Biochemist: The target is the bacterial ribosomal silencing factor RsfS: MDSKEKALKTAEFLHDKKAQDIKILELKELTIITDYFVICSAESTTQVKALAEYLQETMQQEGYKLYGIEGFSHAHWVLMDYGDVIVHIFLEETRRYYDLERLWLDAPRIQIEKITSDKSRAVYR

The starting nanobody, numbered sequentially along its chain, is: DVQLQESGGGLVQAGGSLRLSCAASGSILDFKILGWWRQAPGKEREFVARIFDNIATRLADSVKGRFTISIDSAENTLALQMNRLKPEDTAVYYCFANLNTDYWGQGTQVTVSS

This is the structural model for those sequences.
């Protein structure tokens, strides 16, 4: 499975668990150490932890190895390292403070079409 | 153009310690990614440790609890403290930095004898 499909899968799982403002940054042409950042926001530290736990569980079920997790206990910024995809789960205020997206202005953004559980909307796609 | 210079490698007995340093041209705090990779003879270069945005650190499982990565802003260096060294840690250690593109140091040899 290529790294883009893996990045899209992580975004889908985060969306399913109600993560906010999900962005995918493509780093493939900017560095060799990873291919994608997947960045999202949560409203509380409880939600940050819930997103991280859910993603870890669903990604494990898909057979993806988690190489490292940082920041889980404090839960203002959780980093989950899946190798060619690195996931950043932020408390909203923390996301604005560090402004990681500004550091990577040159990285192309992959737009994520809104995912809905409404089957009538899915048919229109 | 960025230049990276490693120092601190050498020969050490198993169980010993070494501290590697990487000096950068320009300010070390400006890099988006800093880290250490290593390559043993006949093997692929492998991840050891990295820092994103000078804050988010990660270490490879094989070195967790023994190695520490840090930035010394006063010395303008990236450091790798290596404790409880094992013969399996024998490799050339490379400093890595990303600013606008990837930069690698020339490497420093670490040899751990039994």
């Amino acid at each position: 499975m290529d790294s883009k499909e893996k990045a899209l899968k992580t975004a889908e799982f985060l969306h399913d668990k109600k993560a906010q403002d999900i962005k995918i940054l493509e780093l493939k042409e900017l560095t060799i150490i990873t291919d994608y950042f997947v960045i999202c926001s949560a409203e509380s530290t409880t939600q940050v932890k819930a997103l991280a736990e859910y993603l870890q569980e669903t990604m494990q079920q898909e057979g993806y190895k988690l190489y490292g997790i940082e920041g889980f206990s404090h839960a203002h910024w959780v980093l989950m390292d899946y190798g060619d995809v690195i996931v950043h789960i932020f408390l909203e205020e923390t996301r604005r403070y560090y402004d990681l997206e500004r550091l990577w202005l040159d990285a192309p953004r992959i737009q994520i079409e809104k995912i809905t559980s409404d089957k009538s909307r899915a048919v229109y796609r | 153009d960025v230049q990276l210079q490693e120092s601190g490698g050498g020969l050490v007995q198993a169980g010993g310690s070494l501290r590697l340093s990487c000096a950068a041209s320009g300010s070390i705090l400006d890099f988006k990614i800093l880290g250490w990779w290593r390559q043993a003879p006949g093997k692929e270069r492998e991840f050891v440790a990295r820092i994103f945005d000078n804050i988010a650190t990660r270490l490879a499982d094989s070195v967790k609890g023994r190695f520490t990565i840090s930035i010394d802003s006063a010395e303008n260096t990236l450091a790798l403290q290596m404790n409880r060294l094992k013969p399996e840690d024998t490799a050339v250690y490379y400093c890595f930095a990303n600013l606008n593109t990837d930069y690698w140091g020339q490497g420093t040899q670490v040899t751990v004898s039994s």

Structural biologist: All the structures and effects on binding here are computed predictions, with nothing measured.

Biochemist: The first step is I33→L, in the binder's CDR1. What happens?

Structural biologist: The isoleucine rests against the target's T31, I33 and W104. Leucine brings a large predicted loss, with no reliable bound arrangement. The two are equally large and greasy, so the position of the branch probably matters.

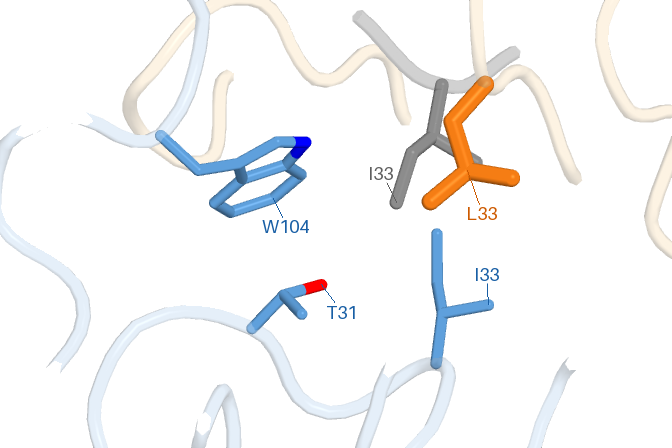
Binder edit I33→L beside target T31, I33 and W104, with the old side chain gray, the new one orange and target residues blue. Here and below, any dashes link polar atoms that lie close in one sampled model; a bond that most other predictions lack is treated as absent in the text.

Biochemist: What about I33→P together with T57→Y in CDR2?

Structural biologist: Binder I33 has those same contacts, while T57 only grazes target E70. The predicted loss is large, and the binder cannot be placed with confidence. Proline may distort CDR1, though the tyrosine could also be responsible.

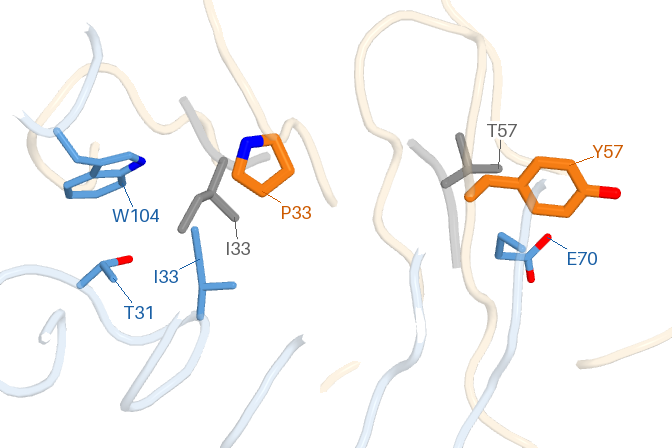
Binder edits I33→P and T57→Y near target T31, I33, E70 and W104.

Biochemist: And T57→S with D102→E?

Structural biologist: T57 brushes target E70. D102, in CDR3, lies against target T31 and hydrogen bonds to it and to the backbone of target I32. Predicted binding falls sharply, leaving no dependable complex. Glutamate keeps the charge but may overshoot those partners; its effect cannot be separated from the serine's.

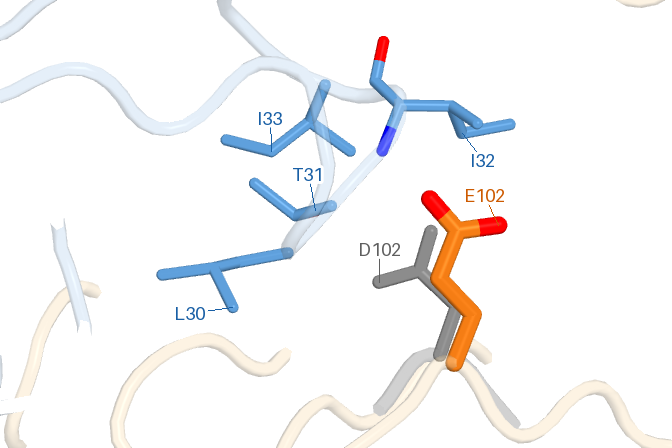
Binder edit D102→E, overlaid on the earlier design's pose, with target L30, T31, I32 and I33.

Biochemist: How does D102→Y fare alone?

Structural biologist: It replaces the same hydrogen bonds to target T31 and I32. The result is a large predicted loss, without a trustworthy pose. A bulky ring is presumably a poor substitute for a short carboxylate tucked against this target loop.

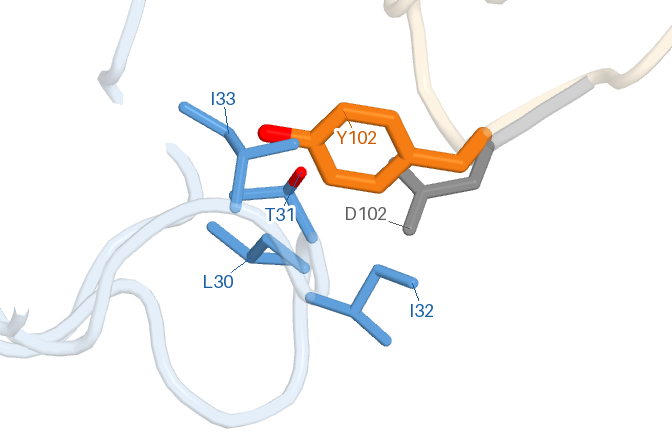
Binder edit D102→Y, overlaid on the earlier design's pose, with target L30, T31, I32 and I33.

Biochemist: Next is I33→V with R58→S.

Structural biologist: Binder I33 touches target T31, I33 and W104. R58, in CDR2, lies along target Y67, G68 and D81, forming a salt bridge with D81 and a hydrogen bond to the Y67 backbone. This pair gives a large predicted loss and no clear docking. Serine cannot make the salt bridge and valine offers less packing surface, so either could contribute.

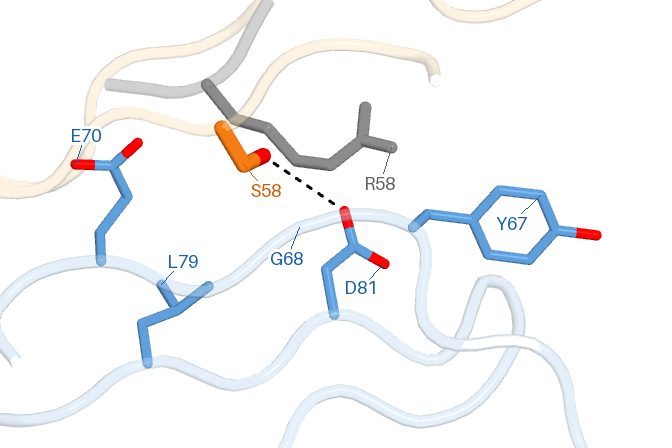
Binder edit R58→S near target Y67, G68, E70, L79 and D81.

Biochemist: What does A56→H do in CDR2?

Structural biologist: The alanine hardly reaches target L79. Histidine gives a predicted gain, making this the best design so far. Its ring meets target E70, W77 and L79, and the residue hydrogen bonds to the W77 backbone. It seems to fill unused space while supplying a polar partner. Contacts shift elsewhere too: binder F96 picks up target I32, for example, while binder R58 loses its hydrogen bond to Y67.

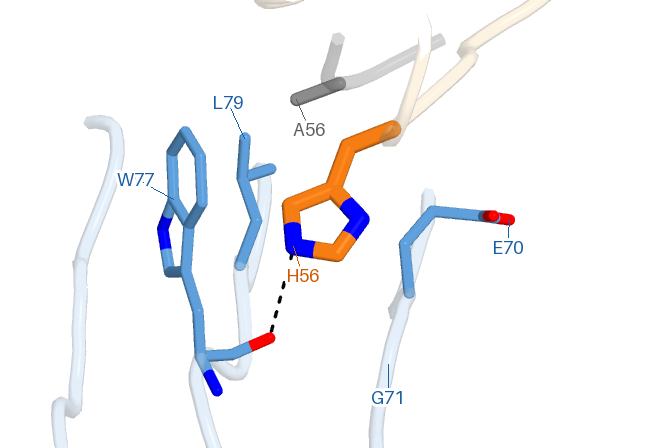
Binder edit A56→H beside target E70, G71, W77 and L79.

Biochemist: With H56 in place, what about D53→I, also in CDR2?

Structural biologist: The aspartate now sits against target W77 and Y98. A large predicted gain follows, and this becomes the best design so far. Isoleucine contacts target W77, L100 and W104, and neighboring binder F52 also reaches that tryptophan, W104. Burying a charge among aromatic and aliphatic groups is costly, so a hydrocarbon side chain probably suits this patch much better.

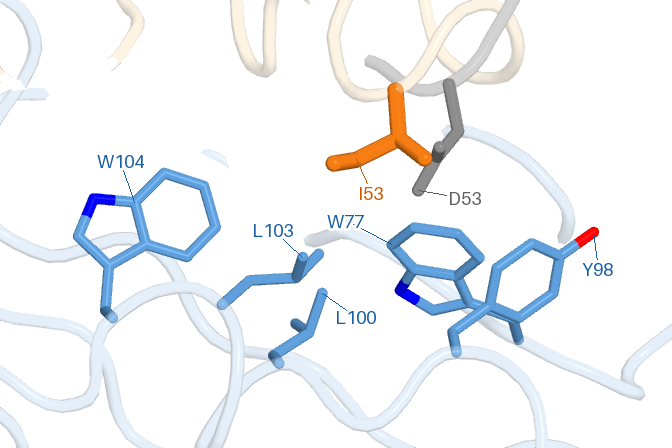
Binder edit D53→I among target W77, Y98, L100, L103 and W104.

Biochemist: Building on H56 and I53, what comes of N98→T with T101→L in CDR3?

Structural biologist: In this design N98 hydrogen bonds to the backbone of target L30, which T101 just skims. Together the edits yield a predicted loss. T98 touches target W104 in place of that bond, and L101 finds no lasting partner. Binder K32 also loses its hydrogen bond to target L103 and its contact with target W104. The missing bonds may explain the result, but neither edit is isolated.

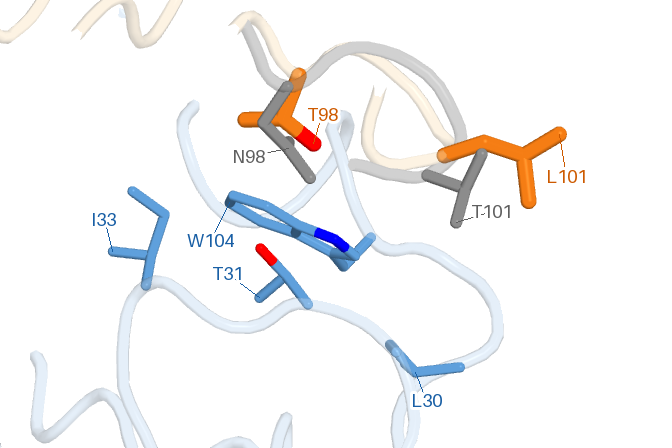
Binder edits N98→T and T101→L near target L30, T31, I33 and W104.

Biochemist: And F52→R in CDR2?

Structural biologist: The phenylalanine is surrounded by target F37, W77, L79, H88, L100 and W104. Arginine causes a large predicted loss, with no convincing complex. It likely forces a charge into a mostly nonpolar pocket.

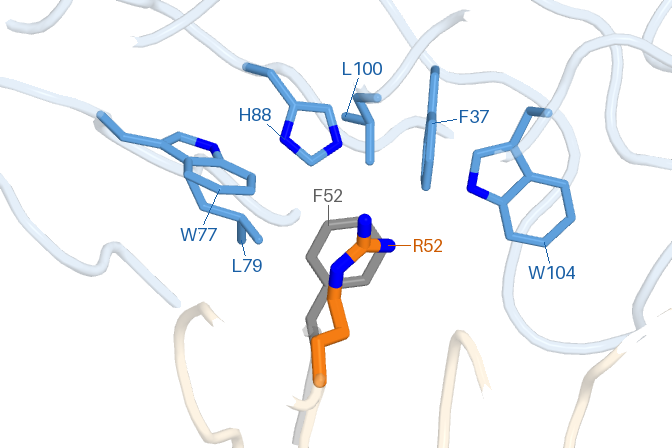
Binder edit F52→R among target F37, W77, L79, H88, L100 and W104.

Biochemist: What about N98→D?

Structural biologist: The asparagine has its hydrogen bond to the target L30 backbone. Here the predicted loss is large, and the pose becomes uncertain. Aspartate has nearly the same shape but cannot donate a hydrogen bond from its side chain, which suggests that the amide matters. The added charge may also hurt.

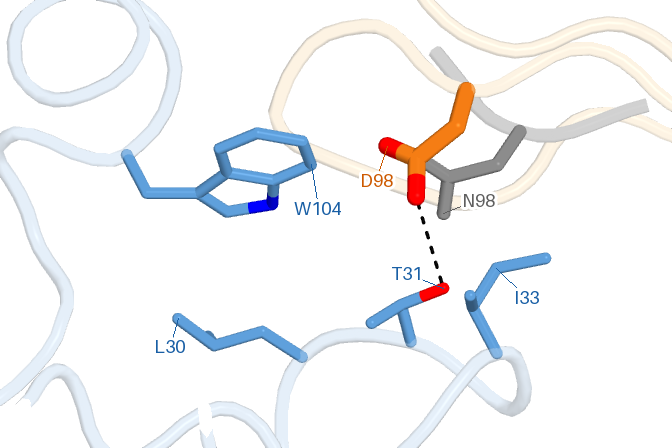
Binder edit N98→D near target L30, T31, I33 and W104.

Biochemist: Then comes F52→L with N100→D.

Structural biologist: F52 occupies the pocket of target F37, W77, L79, H88, L100 and W104, whereas N100, in CDR3, has no consistent contact. The pair earns a predicted gain and is now the best design so far. Leucine keeps the first four partners, D100 stays clear of the target, and binder R50 gains contact with target I33. A smaller hydrophobic group may fit more comfortably, but the contacts do not really explain the gain, and either edit could supply it.

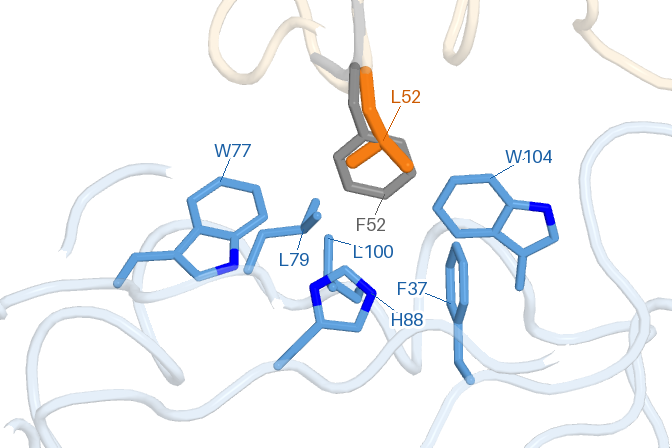
Binder edit F52→L among target F37, W77, L79, H88, L100 and W104.

Biochemist: Carrying L52 and D100 forward, what does L52→D do?

Structural biologist: The leucine nestles against target F37, W77, L79 and H88. Aspartate produces a large predicted loss. It retains only a glancing contact with L79, and the binder's framework loses a salt bridge from D61 to target K65 and a hydrogen bond from K64 to the target Y67 backbone. Since arginine also fares badly, this pocket appears to reject either charge.

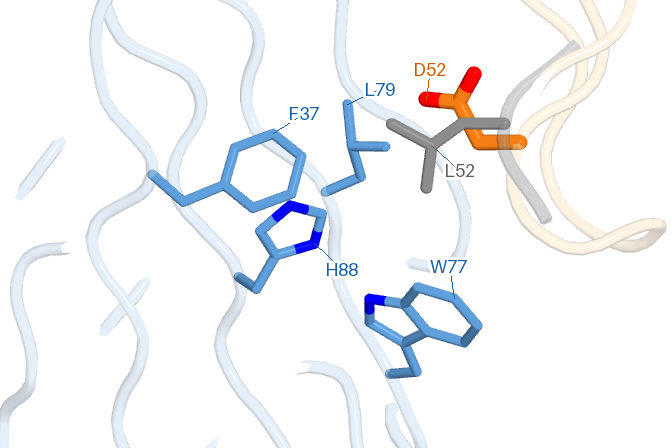
Binder edit L52→D among target F37, W77, L79 and H88.

Biochemist: How about I53→T with N98→V?

Structural biologist: I53 now contacts target W77, Y98, L100 and W104, and binder N98 bonds to the target L30 backbone. Predicted binding drops steeply. Threonine merely brushes target W77, L100 and L103, while valine leans on target T31 without the hydrogen bond. Thinner packing and the missing bond could both count.

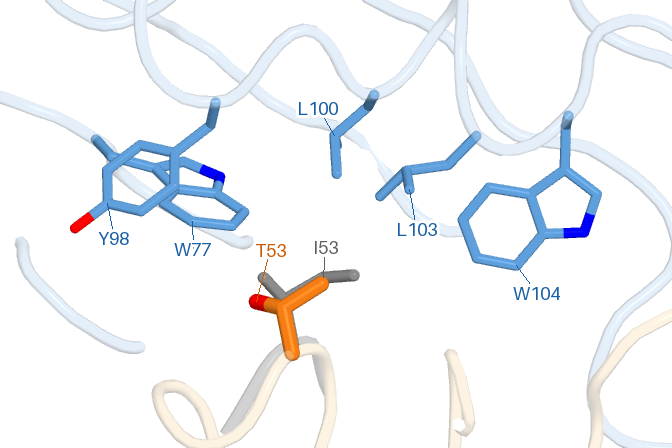
Binder edit I53→T among target W77, Y98, L100, L103 and W104.

Biochemist: And F96→L in CDR3?

Structural biologist: The ring covers target I32 and I33. Leucine leads to a large predicted loss. It keeps only target I33, and although some new contacts appear elsewhere, binder L52 comes away from target F37, W77 and L79. The broad ring may help seat the whole binder.

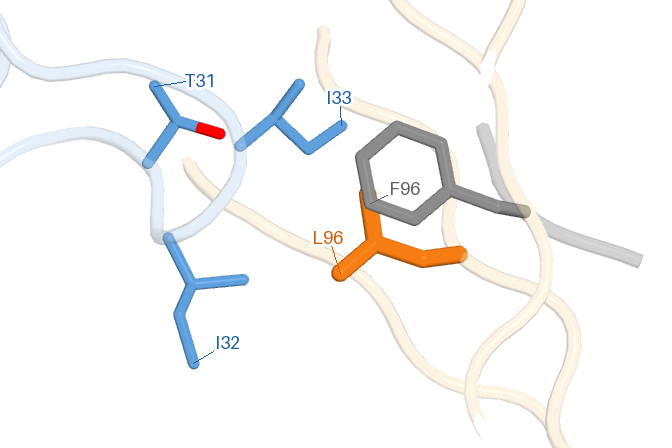
Binder edit F96→L beside target T31, I32 and I33.

Biochemist: What follows from T57→H with N98→W?

Structural biologist: T57 scarcely touches target E70, and N98 has its bond to target L30. This is a large predicted loss, with no well-defined binding mode. Tryptophan may crowd a site suited to a small amide, though the histidine's part is unknown.

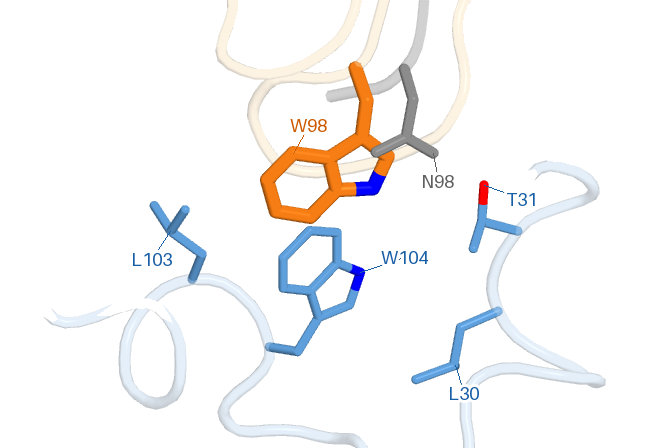
Binder edit N98→W near target L30, T31, L103 and W104.

Biochemist: What about H56→L with D102→N?

Structural biologist: H56 touches target E70, W77 and L79 and bonds to the W77 backbone; D102 bonds to target T31 and I32. The combination suffers a large predicted loss. Leucine keeps contact with W77 and L79 but loses E70 and the hydrogen bond, and asparagine only skirts target L30, T31 and I32. Binder L52 and I53 shed contacts too. Two polar anchors seem to loosen at once, so neither edit can take the blame alone.

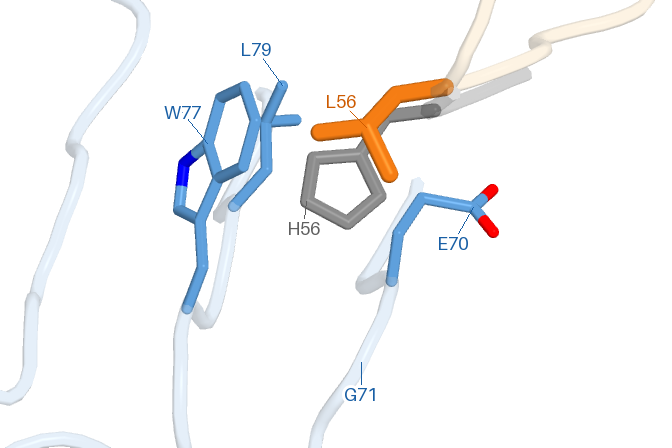
Binder edit H56→L beside target E70, G71, W77 and L79.

Biochemist: And K32→Y with I53→M?

Structural biologist: K32, in CDR1, lies against target L103 and W104 and hydrogen bonds to the L103 backbone. I53 meets target W77, Y98, L100 and W104. The predicted loss is large, and no pose is credible. Tyrosine may not reproduce the lysine's bond, or flexible methionine may fit less snugly than isoleucine.

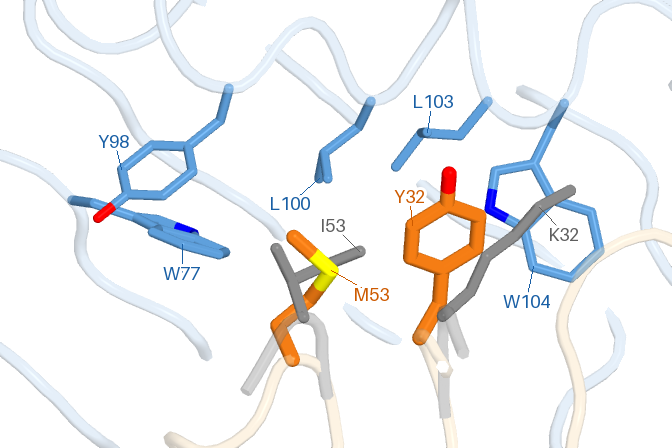
Binder edits I53→M and K32→Y near target W77, Y98, L100, L103 and W104.

Biochemist: What does I53→A do by itself?

Structural biologist: The isoleucine spans those same four target residues. Trimming it gives a large predicted loss. Alanine touches only W77, suggesting that being nonpolar is not enough and the side chain must also fill the space.

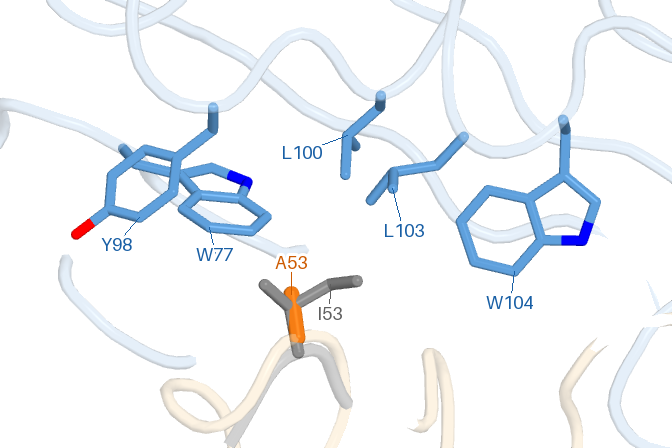
Binder edit I53→A among target W77, Y98, L100, L103 and W104.

Biochemist: Which design comes out best overall?

Structural biologist: The one carrying F52→L, D53→I, A56→H and N100→D, which has a confidently modelled interface and a large predicted gain over the start: DVQLQESGGGLVQAGGSLRLSCAASGSILDFKILGWWRQAPGKEREFVARILINIHTRLADSVKGRFTISIDSAENTLALQMNRLKPEDTAVYYCFANLDTDYWGQGTQVTVSS

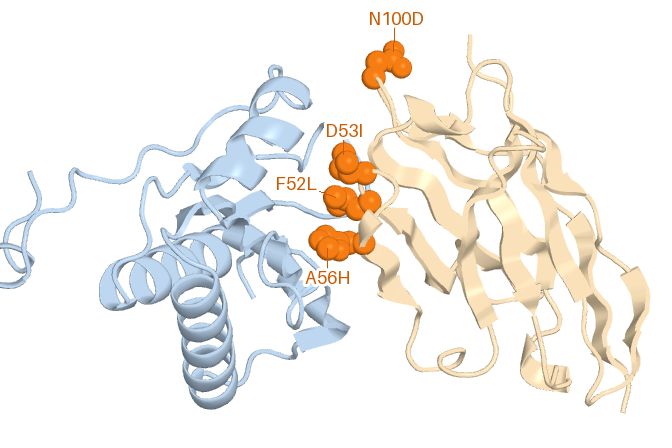
The whole final complex, with the target pale blue, the binder pale orange and side chains that differ from the start as orange spheres.

Biochemist: So what does this target want from a binder?

Structural biologist: The predictions favor hydrophobic packing edged with well-placed polar groups. In the binder's CDR2, they favor leucine or phenylalanine at 52 against target F37, W77, L79 and H88, isoleucine at 53 against target W77, Y98, L100 and W104, and histidine at 56 for packing and a hydrogen bond to the W77 backbone. Along the target loop from L30 to I33, they favor keeping binder I33, F96 and the short hydrogen-bonding side chains of N98 and D102. Binder K32, bonded to target L103, and R58, paired with target D81, also look worth keeping, though each changes only alongside another edit.

They disfavor charge at binder position 52, a charged or undersized side chain at 53, and bulk at 102. Even conservative swaps such as I33→L, F96→L and N98→D carry large predicted losses, so exact shape and hydrogen bonding appear to matter as well as general chemistry.